Q: The target is a lysozyme inhibitor LprI family protein from Larsenimonas, with this sequence: MTHFLSGAAVMALTLAVSMHATTTYAMSTQAPPTPAQAECHDAQTQTAMNQCAAKAFQNAEHRLTTTYQSLKDALGPTAERAALETAQRRWAAYRDAECQFQGVPSAGGSIHALVVAQCKTALSDARQQTLKGYSQCEEGDVSCPHPRRETP

The starting design is a 93-residue minibinder: SADEELRILLRWLERNRNSKWYPRYLRMMAQNLRQQLDATAGEGPASEEQRRLRERIEELVRKVEEAGPDDPDALSPEEVSELAKLYILVFFN

Co-folded model of the target and the binder:
């Protein structure tokens, strides 16, 4: 890398001089994306990519919270609800710690926030699917924490 | 530093080919390099090395532009490493 950068550093100096009137990132954002930037296929900077990844996590967390709240409500004030609340709290701590661990190799880089958000999104979507499964237990399945207790 | 930024970026690219962010990251790098190529298009190359560098950047960028927006196979792993090195060289020095 050092030798490659040394030869390319001469070339980069020429390119950098051409950009001297404006910063490259400023030129890249001279026409900042409109609200269509929310699609994130056209993110023009690392900061924009990171913001898009954070938004994706927010959306995943919202989906998970909605599913979790629905399951909690279906269980009512029961021992099963208390067990679910404990499980979800510990799961959230696991998610944060796991994604912190997965993020260690990128901690010094500008991509770090994207790496962490991607990890949290994946774990949150997986958890949401698991919780949805609990609302779909078959009657009598004692290995499924079934919220439906209504008698016919 | 540029060296640390590149090291981290290369490690991420190597391990995350299945991420939806991977092809988007390739496209972001290519778009920025395209803008730089266009911004300097009226300048003659100062050296044969500069001419070859511009041609190589153009070749890699074109492959990404010709691929679909979410195509993880626009470039080979070796070409992805090269694109990342060029991106960091141009924008982080």
């Amino acid at each position: 890398m050092t030798h490659f950068l040394s030869g390319a550093a001469v070339m980069a100096l020429t390119l950098a001089v051409s950009m001297h009137a404006t910063t490259t990132y400023a030129m890249s954002t001279q026409a900042p994306p409109t609200p269509a930037q929310a699609e994130c296929h056209d993110a023009q900077t690392q900061t924009a990519m990171n913001q898009c990844a954070a938004k994706a996590f927010q959306n995943a967390e919202h989906r998970l919270t909605t599913t979790y709240q629905s399951l909690k409500d279906a269980l009512g004030p029961t021992a099963e609800r208390a067990a679910l609340e404990t499980a979800q709290r510990r799961w959230a701590a696991y998610r944060d710690a796991e994604c912190q661990f997965q993020g260690v190799p990128s901690a010094g880089g500008s991509i770090h926030a994207l790496v962490v958000a991607q990890c949290k999104t994946a774990l949150s979507d997986a958890r949401q699917q698991t919780l949805k499964g609990y609302s779909q237990c078959e009657e009598g399945d004692v290995s499924c924490p079934h919220p439906r207790r209504e008698t016919p | 530093s540029a060296d640390e930024e590149l090291r981290i970026l290369l490690r991420w690219l190597e391990r995350n080919r299945n991420s939806k962010w991977y092809p988007r990251y390739l496209r972001m790098m290519a778009q920025n390099l395209r803008q730089q190529l266009d911004a300097t298009a009226g300048e003659g190359p100062a050296s044969e090395e500069q001419r070859r560098l511009r041609e190589r950047i153009e070749e890699l960028v074109r492959k990404v532009e010709e691929a679909g927006p979410d195509d993880p196979d626009a470039l080979s792993p070796e070409e992805v490493s090269e694109l990342a090195k060029l991106y960091i060289l141009v924008f982080f020095n």

How does it sit on the target?

A: Every structure and outcome here is a prediction from a modeled interface, and none is measured. On binder helix 1, E5 hydrogen-bonds to target S110, I8 lies against target S106, G108 and G109, and W12 meets target I111 and L114. In the following loop, binder N16 and S19 hydrogen-bond to target Q118.

Helix 2 sets W21 against target C52, A53, L114 and Q118, Y25 against target Q46, M49 and I111, and M28, Q31, N32 and Q35 around target Q44. Scattered contacts also reach the target's N-terminal stretch. This design is the first reference.

Q: What does the binder substitution V90->N do?

A: The predicted effect is neutral, so the reference stays. Binder V90, in the C-terminal loop, only grazes target L15 and M19, and the polar asparagine finds no lasting partner. As the pose shifts, some contacts disappear and others form: binder Q31, for example, trades its hydrogen bond to target Q44 for one to the target H41 backbone.

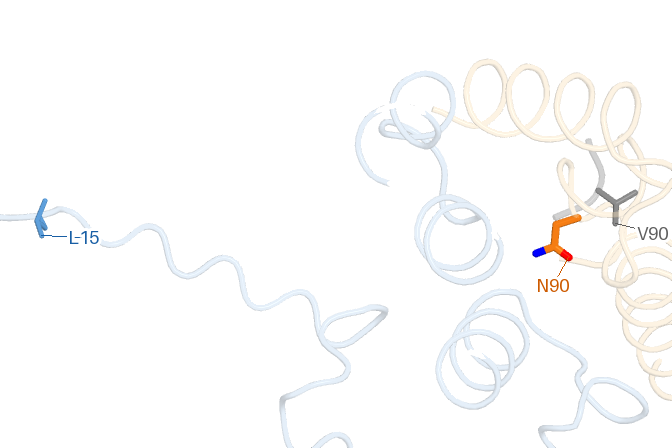
V90->N is shown near target L15, with the old side chain gray, the new one orange and the target in blue. These views use one predicted model apiece and draw its polar contacts as dashes; the text follows the consensus of the predictions, so the two can differ.

Q: And S19->D, in the loop after helix 1?

A: This variant is far inferior by the score and is dropped. Serine hydrogen-bonds to target Q118, whereas with aspartate the binder cannot be placed reliably. The substitution adds a charge at the interface, but without a dependable pose the cause is unclear.

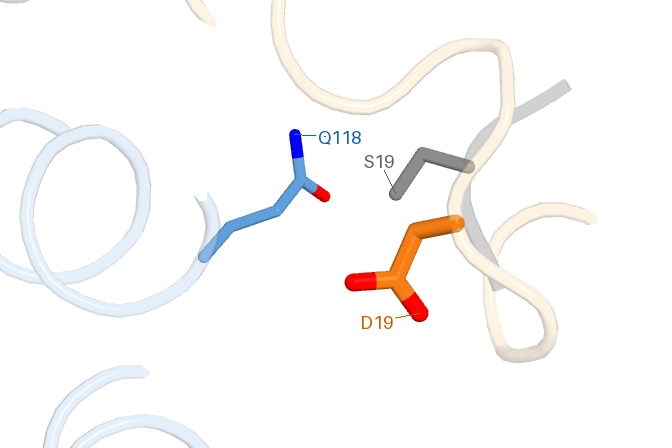
Binder S19->D appears beside target Q118.

Q: What about E5->R/S47->M?

A: The pair is expected to reduce affinity sharply, and its pose is uncertain. Binder E5 rests on target G109 and hydrogen-bonds to both the backbone and side chain of target S110, while binder loop residue S47 merely brushes target M11. Replacing a hydrogen-bond acceptor with a long, positive donor is the likelier problem, although neither substitution is isolated.

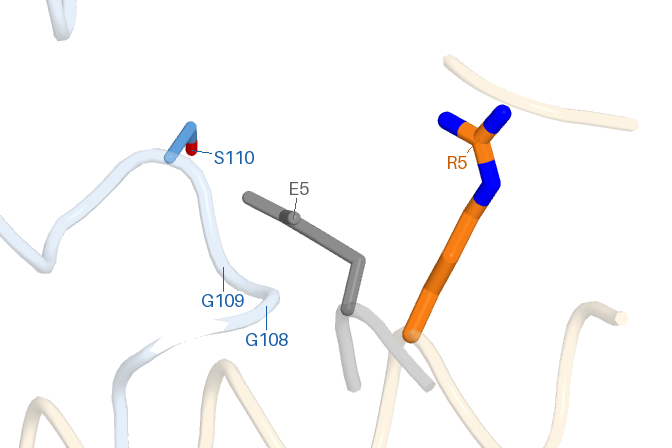
E5->R is drawn with target G108, G109 and S110.

Q: How does E82->Y/V90->N fare?

A: It is about level with the reference by the score and is not kept. Binder position 82, on helix 4, holds no steady contact as glutamate or tyrosine, and N90 again gives up valine's faint touch. In the shifted pose, binder W21 gains target M49 while binder N16 loses its bond to target Q118.

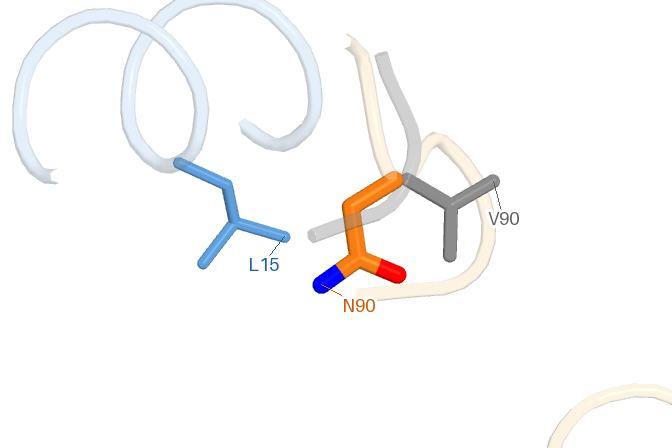
The V90->N substitution is shown with target L15.

Q: And Y87->F/V90->N?

A: The predicted effect is positive, and this variant becomes the reference. Binder position 87, on helix 4, loses a hydroxyl but has no stable target contact before or after, and N90 has none either. The pose shifts so that binder W21 reaches target C40 and M49 and binder M28 reaches target A43, while binder Q31, Q36 and L89 lose contacts.

Since V90->N alone is neutral, Y87->F seems to matter, at least alongside N90. It may act indirectly, through how helix 2 is seated.

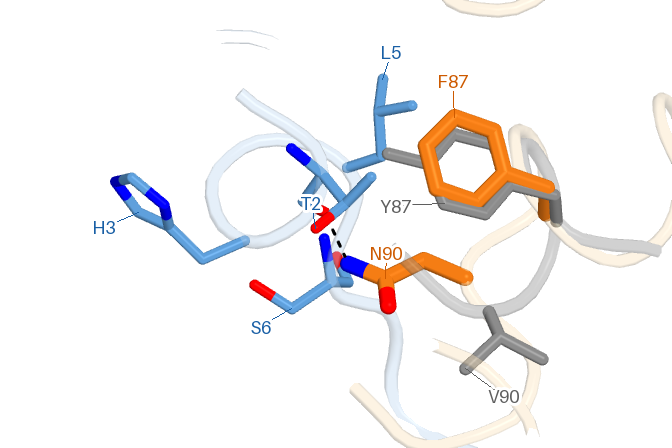
Y87->F and V90->N appear with target T2, H3, L5 and S6.

Q: What happens with E5->D/F87->D?

A: The predicted effect is strongly negative. Binder D5 keeps glutamate's contacts with target G109 and S110, and position 87 still has none, yet the overall pose is different. The local contacts do not explain the loss. A shorter reach at 5 could contribute, as could a charge replacing an aromatic ring on helix 4.

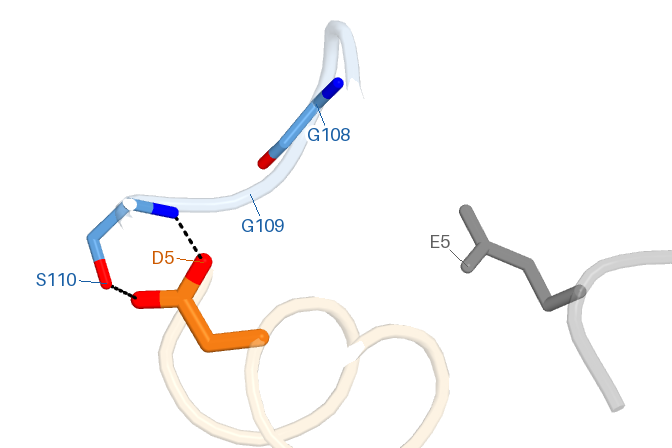
E5->D is shown against target G108, G109 and S110.

Q: What does D38->N do on helix 2?

A: Affinity is expected to stay about the same, and the reference stands. Binder D38 makes a backbone hydrogen bond to target H20, which the uncharged asparagine does not retain, and the shifted pose brings binder P69 onto target H41. That bond appears dispensable here.

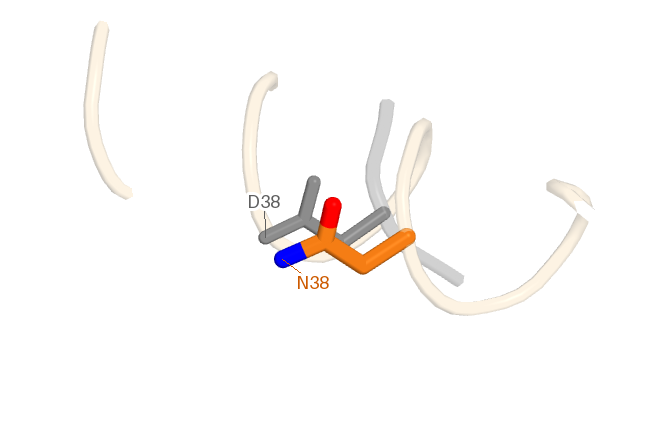
The close-up shows binder D38->N.

Q: And E43->S, in the loop after helix 2?

A: The score is essentially unchanged, so it is not adopted. In the current reference, binder E43 has no persistent partner on the target, and neither does serine, which probably explains why removing the charge matters little.

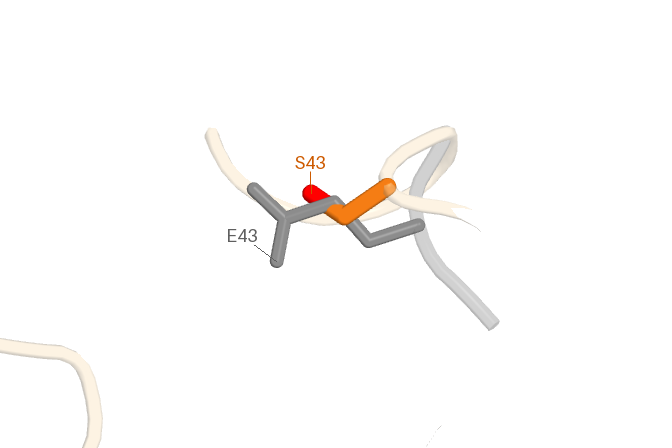
Binder E43->S is shown on its own.

Q: What comes of S19->D/I88->V?

A: The predicted effect is neutral, and neither substitution is carried forward. Binder S19 only skims target Q118 in this reference, and aspartate forms a hydrogen bond to it. Binder position 88, on helix 4, has no regular target contact with either side chain. The added bond brings no net benefit in this pairing.

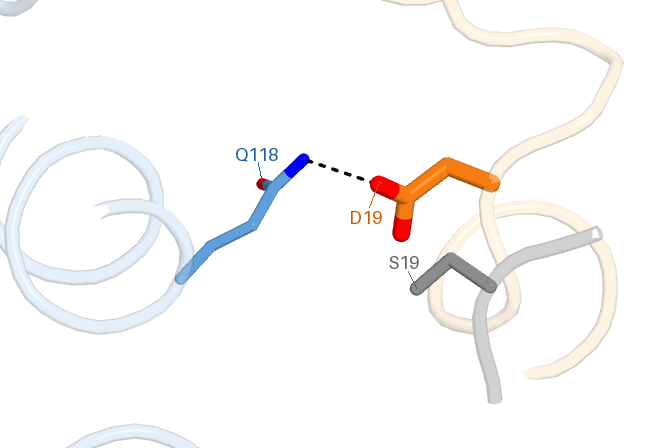
S19->D is drawn next to target Q118.

Q: How about D38->M/I88->F?

A: That variant is inferior by the score. Binder M38 loses the backbone bond to target H20, and F88, like isoleucine, makes no lasting contact. D38->N loses the same bond harmlessly, so that loss is a poor explanation. The larger hydrophobic side chains might instead disturb the binder's own packing.

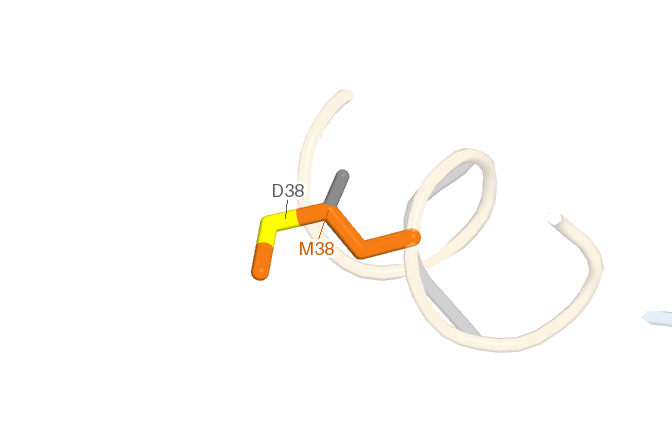
The view centers on binder D38->M.

Q: And A39->Q/E43->R?

A: It roughly ties with the reference by the score and is set aside. Binder A39, on helix 2, lightly touches target H20, while neither Q39 nor R43 engages the target steadily. Binder W12 gains a hydrogen bond to target Q118 as the pose shifts. Even a charge reversal seems tolerated at position 43.

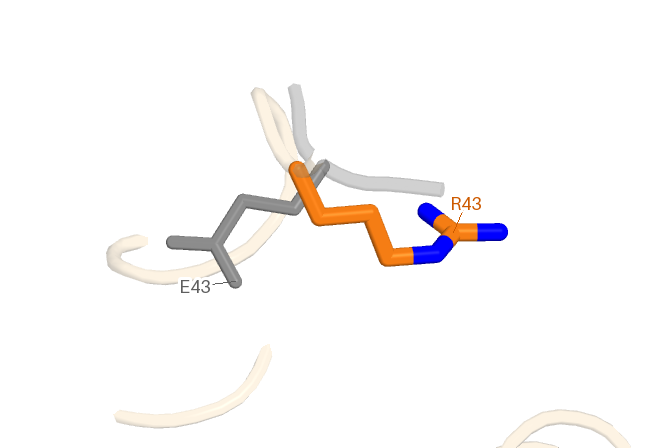
Binder E43->R is seen close up.

Q: What does Y25->N do on helix 2?

A: It is expected to reduce affinity greatly. Binder Y25 lies against target Q46, M49, I111 and L114 and hydrogen-bonds to that glutamine. With asparagine, no trustworthy pose emerges. A small polar amide presumably cannot cover this largely hydrophobic patch or match the reach of tyrosine's hydroxyl.

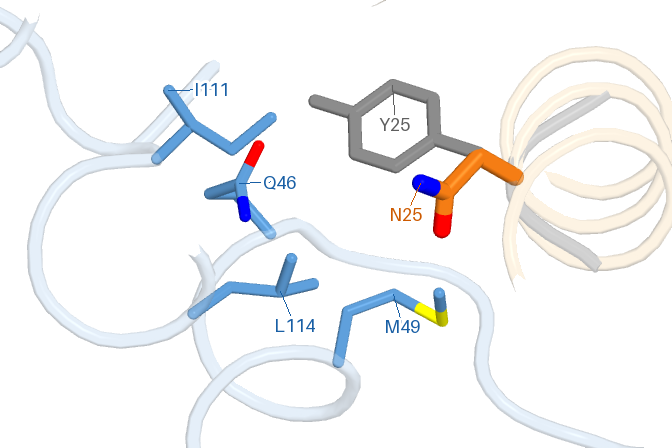
Y25->N appears among target Q46, M49, I111 and L114.

Q: And E5->V on helix 1?

A: The variant is far inferior by the score, with no reliable placement. Binder E5 accepts hydrogen bonds from target S110 and sits against target G109. Valine's short, nonpolar side chain cannot form those bonds, which likely removes an anchor on this loop.

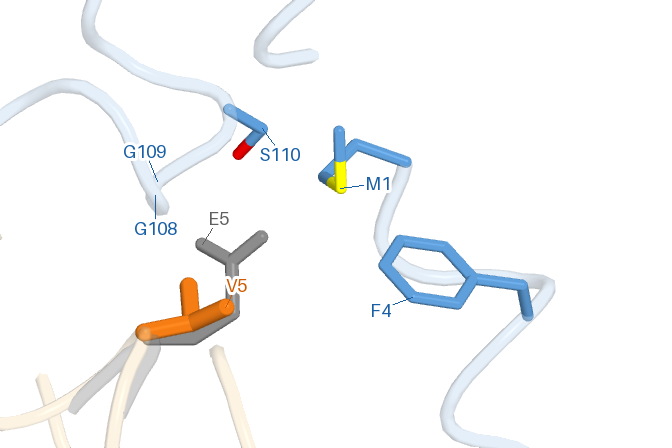
E5->V is shown with target M1, F4, G108, G109 and S110.

Q: What about E5->Q?

A: The predicted effect is negative, though less severely so. Binder Q5 hydrogen-bonds to the backbones of target G108 and S110, but loses glutamate's packing and its bond to the serine side chain. Binder W12 picks up target V115 without making up the difference. A neutral amide seems only a partial stand-in for the carboxylate.

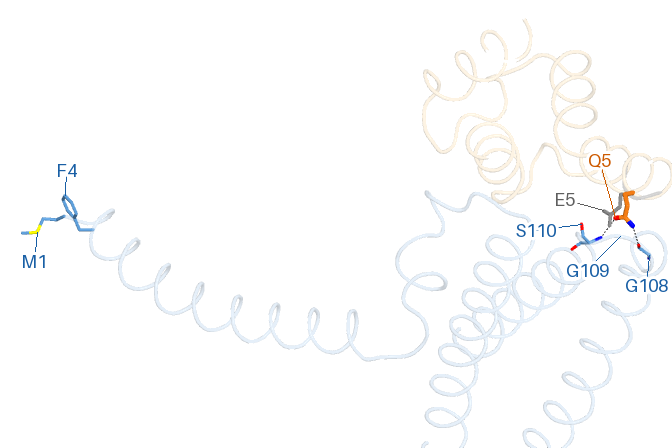
E5->Q is drawn with target M1, F4, G108, G109 and S110.

Q: How does S19->D alone fare on the current reference?

A: Here it is expected to enhance affinity, and the variant becomes the reference. Binder D19 turns serine's glancing contact with target Q118 into a hydrogen bond, a natural pairing of carboxylate and amide. With the shift in pose, binder W12 also bonds to target Q118, and binder Q31 to the target A43 backbone.

The same substitution is strongly negative on the starting design and neutral alongside I88->V, so its value appears to depend on how the rest of the binder positions this loop.

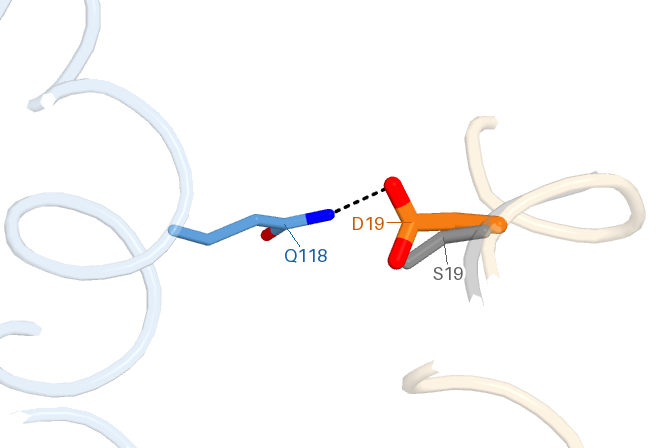
Binder S19->D is shown with target Q118.

Q: What happens with R24->Y/Q35->W, both on helix 2?

A: The predicted effect is heavily negative, and the binder's position becomes uncertain. In the reference, binder R24 leans on target Q37 and binder Q35 just reaches target Q44. Bulky rings may fit poorly beside these polar residues, but the blame cannot be assigned to either substitution.

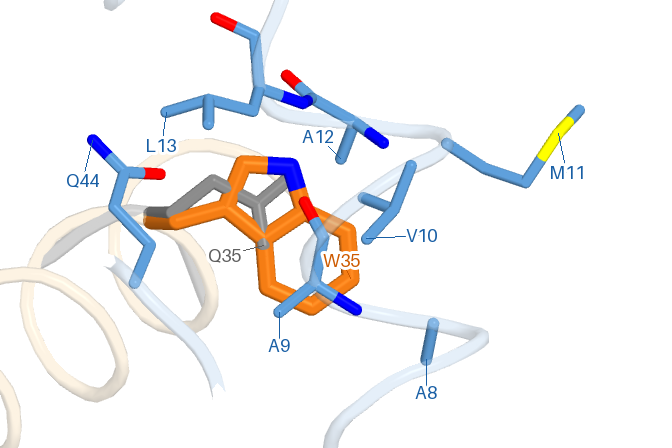
Q35->W appears with target A8 through L13 and Q44.

Q: And E5->L?

A: This is expected to reduce affinity by a wide margin, and no dependable pose is found. Leucine is closer to glutamate in size than valine is, but is equally unable to hydrogen-bond to target S110 through its side chain. Hydrophobic bulk apparently cannot replace that polar grip.

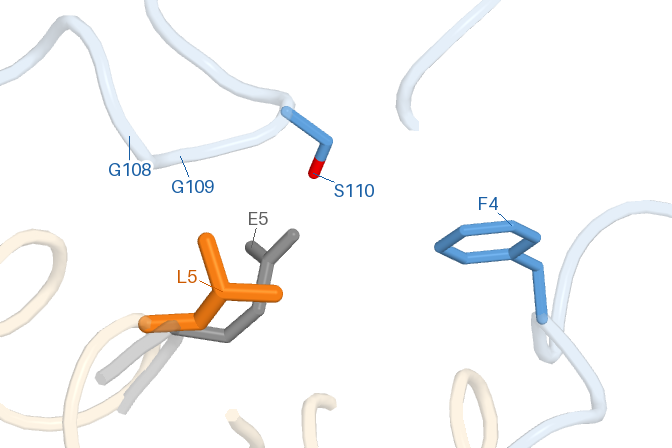
E5->L is shown near target F4, G108, G109 and S110.

Q: What does R24->K/R27->H do?

A: It is inferior by the score, so the reference holds. On helix 2, binder K24 only grazes target Q37 and M49, where arginine rests against Q37. Binder H27 hydrogen-bonds to the backbone of target H41, which R27 hardly contacts.

In the shifted pose, binder I8 and W21 gain contacts, including a W21 bond to target Q118. However, binder W12 and N16 lose their bonds to that glutamine, and W12 leaves target L114. These losses may outweigh the gains, though the two substitutions cannot be separated.

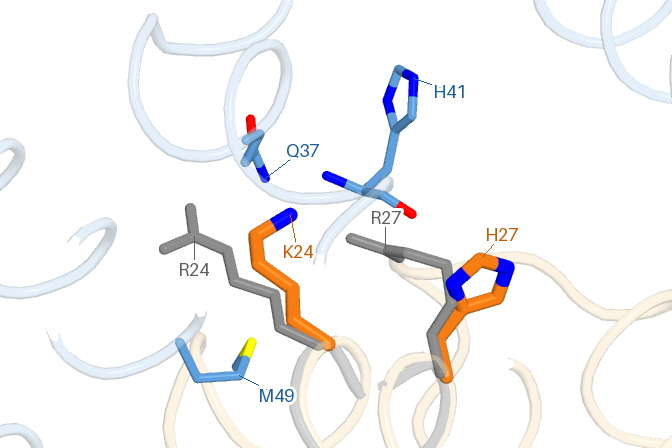
R24->K and R27->H are drawn with target Q37, H41 and M49.

Q: Which design is best overall?

A: The one carrying S19->D/Y87->F/V90->N. It is far superior to the start by the score, and its interface is predicted with confidence. Its sequence is: SADEELRILLRWLERNRNDKWYPRYLRMMAQNLRQQLDATAGEGPASEEQRRLRERIEELVRKVEEAGPDDPDALSPEEVSELAKLFILNFFN

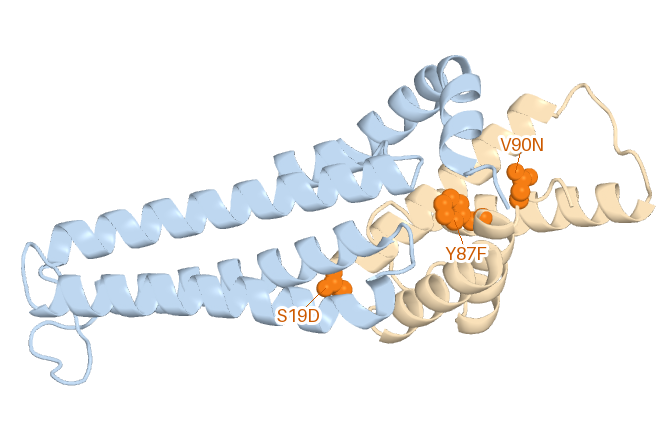
The whole final complex is shown with the target pale blue, the binder pale orange and the side chains that differ from the start as orange spheres.

Q: What does this target want from a binder?

A: The predictions favor glutamate at binder position 5, hydrogen-bonded to target S110, and tyrosine at 25, spanning target Q46, M49, I111 and L114. Binder I8, W12, W21 and M28 add hydrophobic packing, while the amides of binder Q31 and N32 bond to the target backbone at H41, A43 and Q44, though these roles rest on modeled contacts alone. Target Q118 draws hydrogen bonds from binder W12, N16 and D19, with that aspartate favored only once F87 and N90 are present.

The predictions argue against nonpolar or amide side chains at binder position 5 and a small polar one at 25. Less certainly, because the evidence comes from pairs, they favor keeping binder R24, R27 and Q35, and avoiding a charge at 87 or extra bulk at 88, even though those last two positions have no steady contact with the target.